# Nanobody variants at a helix and loop of a Fis-like protein

The target is a putative Fis-like DNA-binding protein. The site considered here comprises the end of a helix, the glycine-containing loop that follows it, and the leucines at the C-terminus.

Target sequence: MPNRTYDIAYCIEQNLVLYFRTLDGQPAANVYGMVLRQVEKPMLEVVMAQCGGNQSKAADMLGINRNTLRKKLTEHGLL

Starting nanobody (VHH) sequence: AVQLQASGGGFVQPGGSLRLSCAASGFTNPPIGMGWFRQAPGKEREFVSYIYLRLGSTYYEDSVKGRFTISRDNSKNTVYLQMNSLRAEDTATYYCAAATGYGDIRGGNAPLYWGQGTQVTVSS

Every structure and binding outcome described here comes from computation, not experiment. Residues are numbered sequentially along each chain, not by an antibody scheme.

On the target, E45, V46 and M48 to C51 are helical, while G52 to N54, L78 and L79 lie in loops. In the starting binder's CDR2, Y52 rests on target A49 and G52 and hydrogen-bonds to the G53 backbone, L55 lies against target V46, and R54 and Y59 add polar contacts. CDR3 contributes Y102. Each step makes one mutation in the incumbent, the best design so far, and is judged against it.

## The binder residues beside target E45

Step 1, Y102F in CDR3, is computed to be unfavorable. The tyrosine packs against target E45, M48 and L78, and its backbone hydrogen-bonds to that of L78. Phenylalanine lacks only the hydroxyl, yet the variant cannot be placed reliably on the target, which suggests that an aromatic ring alone is insufficient.

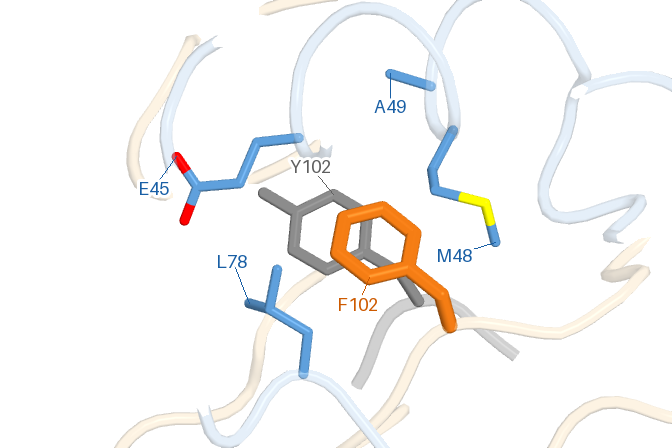
Y102F is shown with the old side chain in gray, the new one in orange, and target E45, M48, A49 and L78 in blue. In every panel, a dashed line is a polar contact in that particular model; only those that persist from model to model count as bonds in the text.

In step 2, the CDR2 mutation R54Y is predicted to be deleterious. Arginine forms a salt bridge with target E45, whereas the tyrosine variant has no well-defined binding mode. Loss of the complementary positive charge is the likely cause.

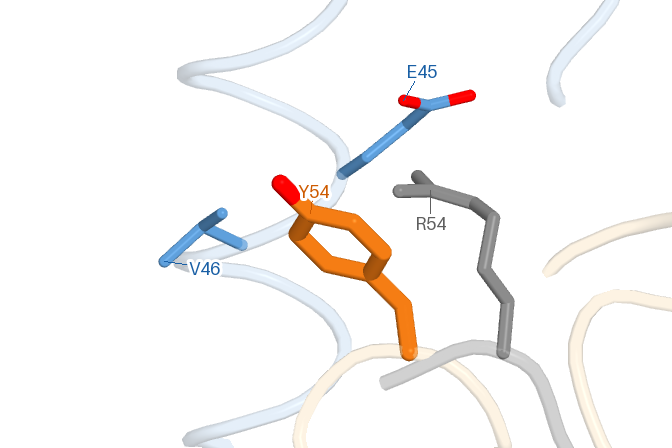
R54Y is shown with target E45 and V46.

Step 3 tests Y102V, which is computed to be unfavorable. No dependable pose emerges, and the short, branched valine probably cannot cover the surface that tyrosine spans between target E45, M48 and L78.

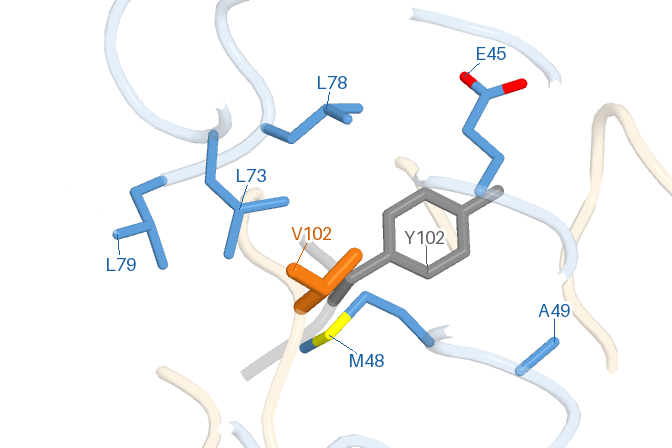
Y102V appears with target E45, M48, A49, L73, L78 and L79.

## The helix end and the G52 loop

The CDR3 mutation D104E, in step 4, is predicted to be neutral. Aspartate only grazes target G52 and G53, and glutamate extends that marginal contact to N54. The same charge on a longer side chain appears to add little, and the starting design remains the incumbent.

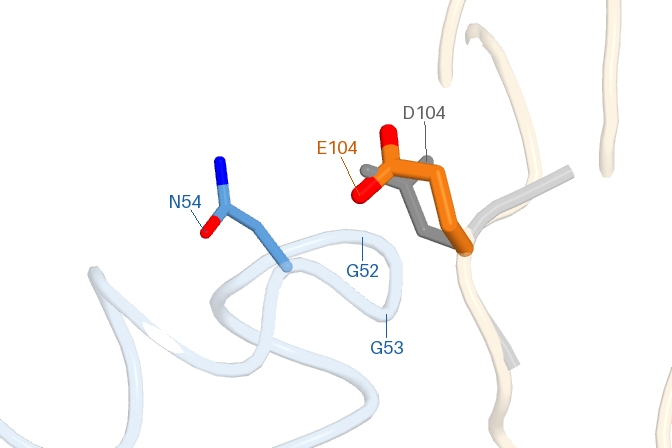
D104E is shown beside target G52, G53 and N54.

Step 5 introduces Y59H in CDR2 and is computed to be strongly favorable. Tyrosine hydrogen-bonds to the backbone of target A49, Q50 and G52 and packs against G52. Histidine retains only the A49 bond and the G52 packing, while binder S57 gains a contact with target A49. The smaller ring may let CDR2 settle more closely on the helix end, a fit that could matter more than the lost hydrogen bonds. H59 is carried forward.

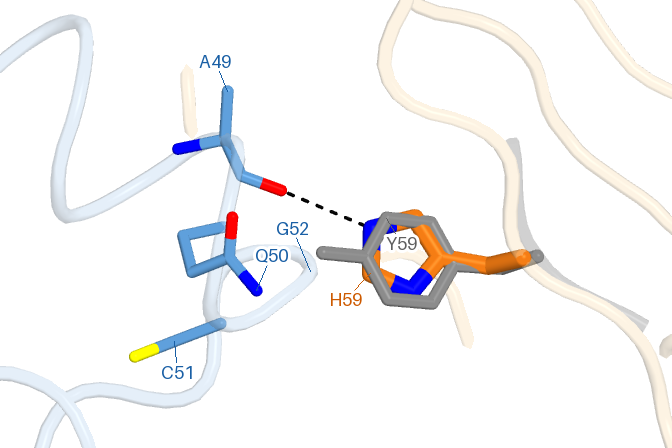
Y59H is shown with target A49, Q50, C51 and G52.

## The helix face and target L78

In step 6, Y102I is predicted to be strongly deleterious. The tyrosine's contacts with target E45, M48 and L78 give way to an uncertain placement of the binder. Hydrophobicity alone seems inadequate, and branching close to the backbone may hinder the main-chain bond to L78.

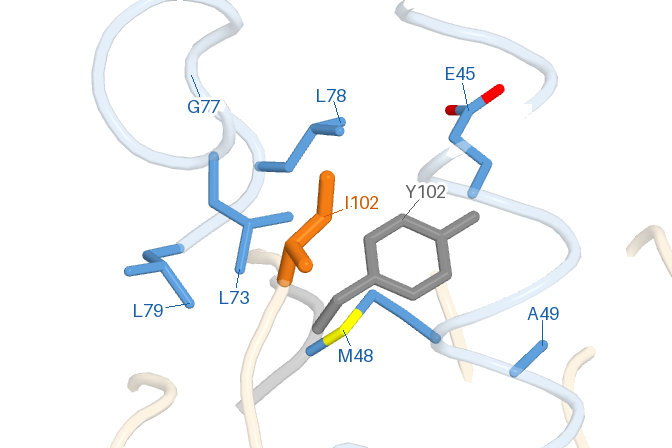
The Y102I variant is laid onto the earlier design's pose, with target E45, M48, A49, L73, G77, L78 and L79.

R54L, in step 7, is computed to be highly unfavorable. Leucine cannot replace the salt bridge to target E45, and the complex is no longer modelled with confidence. An aliphatic and an aromatic replacement both fall short, which points to charge as the important property.

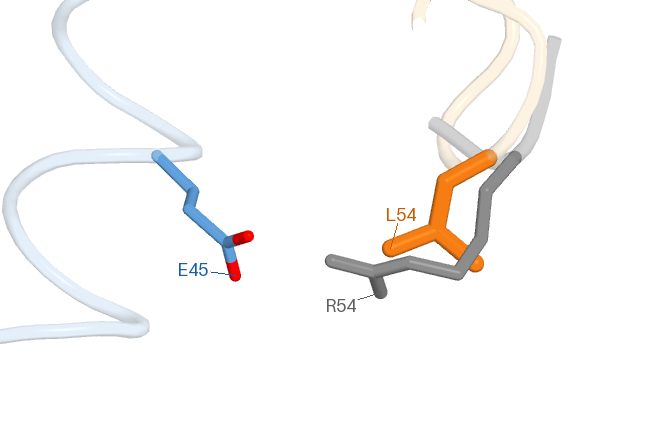
The R54L variant is superimposed on the earlier design's pose beside target E45.

Step 8, Y102A, is predicted to be deleterious by a wide margin. Alanine removes most of the side chain that lies against target E45, M48 and L78, and no reliable pose remains. It could in principle keep the backbone bond to L78, so that bond probably needs support from side-chain packing.

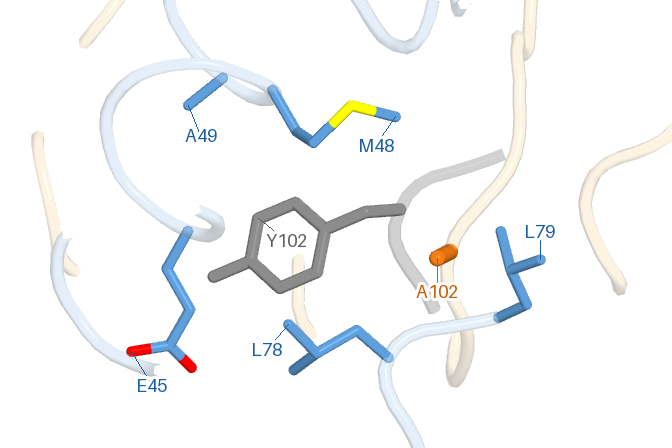
The Y102A variant is laid onto the earlier design's pose, with target E45, M48, A49, L78 and L79.

Step 9 repeats Y102V, now alongside H59, and is computed to be strongly unfavorable. The binder again lacks a credible placement. The gain in CDR2 apparently cannot offset losing the tyrosine's packing on the helix and target L78.

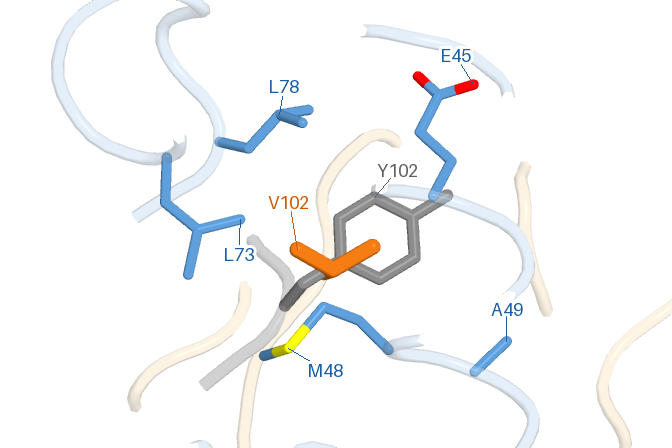
Y102V is shown with target E45, M48, A49, L73 and L78.

In step 10, Y102M is predicted to be deleterious. Methionine nevertheless preserves the packing on target E45, M48 and L78 and the backbone bond to L78, and it also reaches A49. A long, flexible, uncharged side chain may adapt to this surface without matching the broad tyrosine ring, although the contacts alone do not explain the deficit. The incumbent keeps Y102.

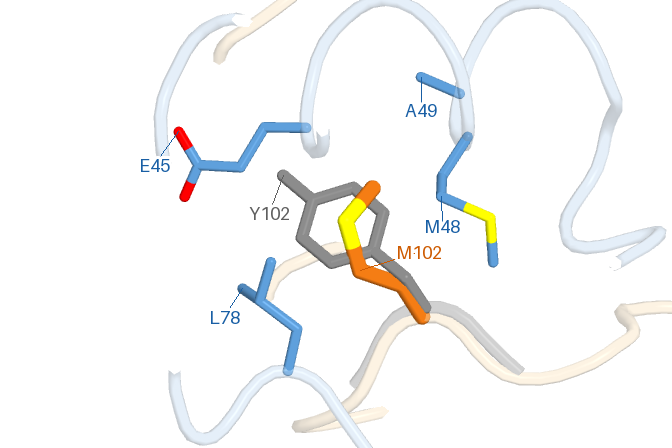
Y102M appears with target E45, M48, A49 and L78.

## CDR3 along the loop and C-terminus

Step 11 makes G103I in CDR3, which is predicted to be beneficial. Glycine lightly brushes target G52, G53 and L79, and isoleucine brushes only G52 and G53, so direct contacts do not account for the gain. One possibility is that replacing the flexible glycine steadies the binder's loop. I103 joins H59 in the incumbent.

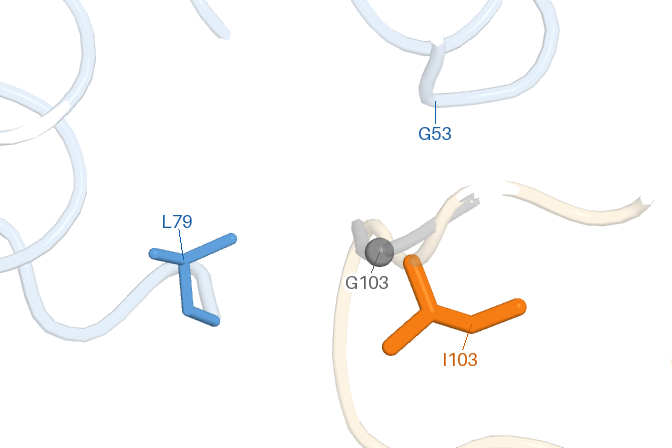
G103I is shown with target G53 and L79.

The CDR3 mutation I105H, in step 12, is computed to be highly unfavorable. In the incumbent, I105 packs against target G52, and the two backbones share a hydrogen bond. With histidine, the binding mode becomes uncertain. Glycine leaves the target's main chain exposed, and an aliphatic side chain may fit against it better than a polar ring does from this position.

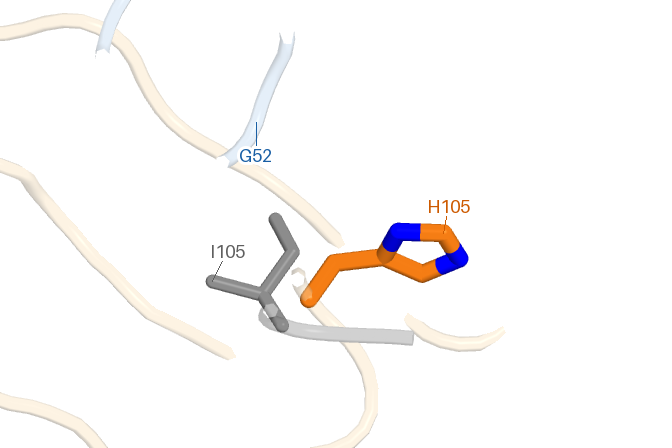
I105H is shown beside target G52.

For I103L, in step 13, the predicted effect is neutral. Leucine exchanges faint contacts with target G52 and G53 for packing on L79, with no net advantage. The similar standing of the two isomers fits the idea that replacing glycine matters more than a particular contact. I103 is retained.

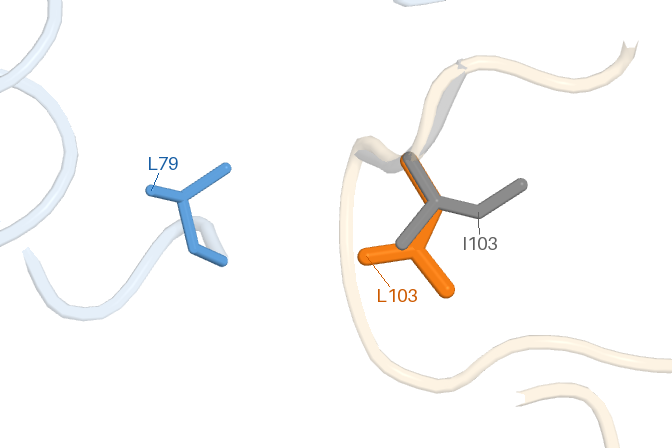
I103L is shown beside target L79.

Step 14, Y102K, is predicted to be strongly deleterious. In this incumbent the tyrosine hydrogen-bonds to target E45 in addition to its packing and its backbone bond to L78. Lysine might be expected to pair with E45, but the variant yields no trustworthy pose. A slender, charged side chain is probably a poor match for the nonpolar M48 and L78.

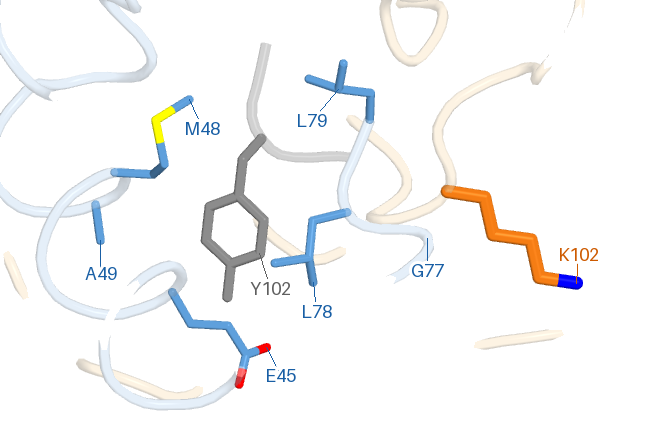
The Y102K variant is laid onto the earlier design's pose, with target E45, M48, A49, G77, L78 and L79.

## CDR2 at target A49 and the later part of CDR3

In step 15, the CDR2 mutation S57I is computed to be favorable. Both serine and isoleucine pack on target A49, but the larger, nonpolar side chain plausibly covers the alanine methyl group better. The gain comes even though binder L55 loses a contact it had been making with target E45. I57 is carried forward.

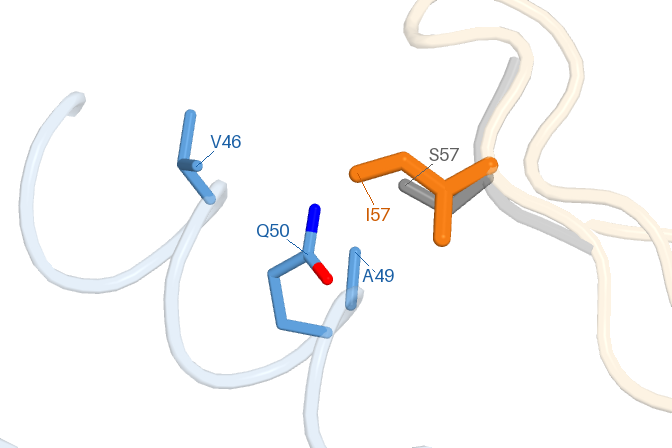
S57I is shown with target V46, A49 and Q50.

Step 16, L112F in CDR3, is predicted to be neutral. Neither residue makes a persistent contact with the target, so the aromatic ring presumably has nothing there to engage. The incumbent keeps L112.

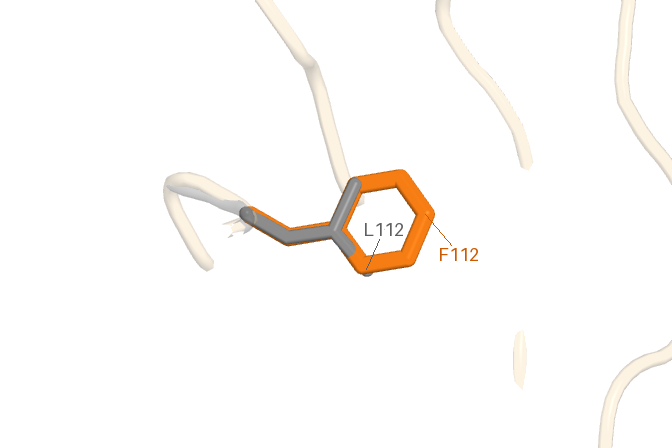
L112F is shown with no target residue close enough to be drawn.

G107D, in step 17, is computed to make little difference. This CDR3 position has no consistent target contact as either glycine or aspartate, and the added charge appears to find no partner. The mutation is not adopted.

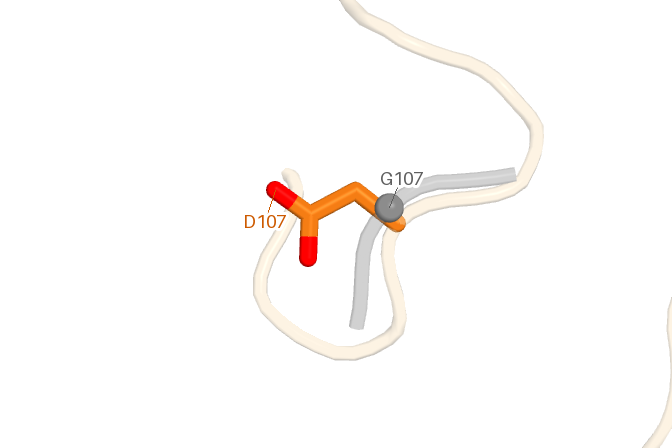
G107D is shown without target residues, as none lies near enough to be drawn.

## The complete interface

The best design overall combines S57I, Y59H and G103I, and its predicted binding is far more favorable than that of the starting nanobody.

Final sequence: AVQLQASGGGFVQPGGSLRLSCAASGFTNPPIGMGWFRQAPGKEREFVSYIYLRLGITHYEDSVKGRFTISRDNSKNTVYLQMNSLRAEDTATYYCAAATGYIDIRGGNAPLYWGQGTQVTVSS

Its interface is modelled with confidence. CDR2 lies along the target helix from E45 to the G52 loop, while CDR3 contacts the helix, that loop and L78.

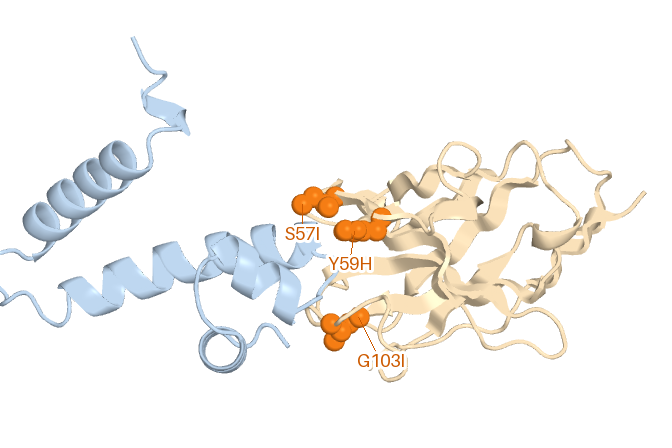
The whole final complex is shown with the target in pale blue, the binder in pale orange, and the side chains that differ from the start as orange spheres.

The predictions favor a binder with arginine at position 54, forming a salt bridge with target E45, and tyrosine at 102. That tyrosine hydrogen-bonds to E45, packs across E45, M48, A49 and L78, and pairs its backbone with that of L78. At the helix end, the preferred binder residues are a nonpolar isoleucine at 57, over target A49, and a compact histidine at 59, which bonds to the A49 backbone and rests on G52. Isoleucine at 105 engages target G52 through both packing and a backbone bond. Binder Y52 on A49 and G52, L55 on V46, and D104 on G53 complete the interface, although Y52 and L55 are not varied here.

At binder position 103, the predictions favor isoleucine over glycine, with leucine serving about equally well, and they are indifferent to the mutations tried at 104, 107 and 112. They argue against removing the charge at 54, placing histidine at 105, or exchanging Y102 for a small, branched or charged residue. Even phenylalanine and methionine are computed to be poorer than tyrosine at that position.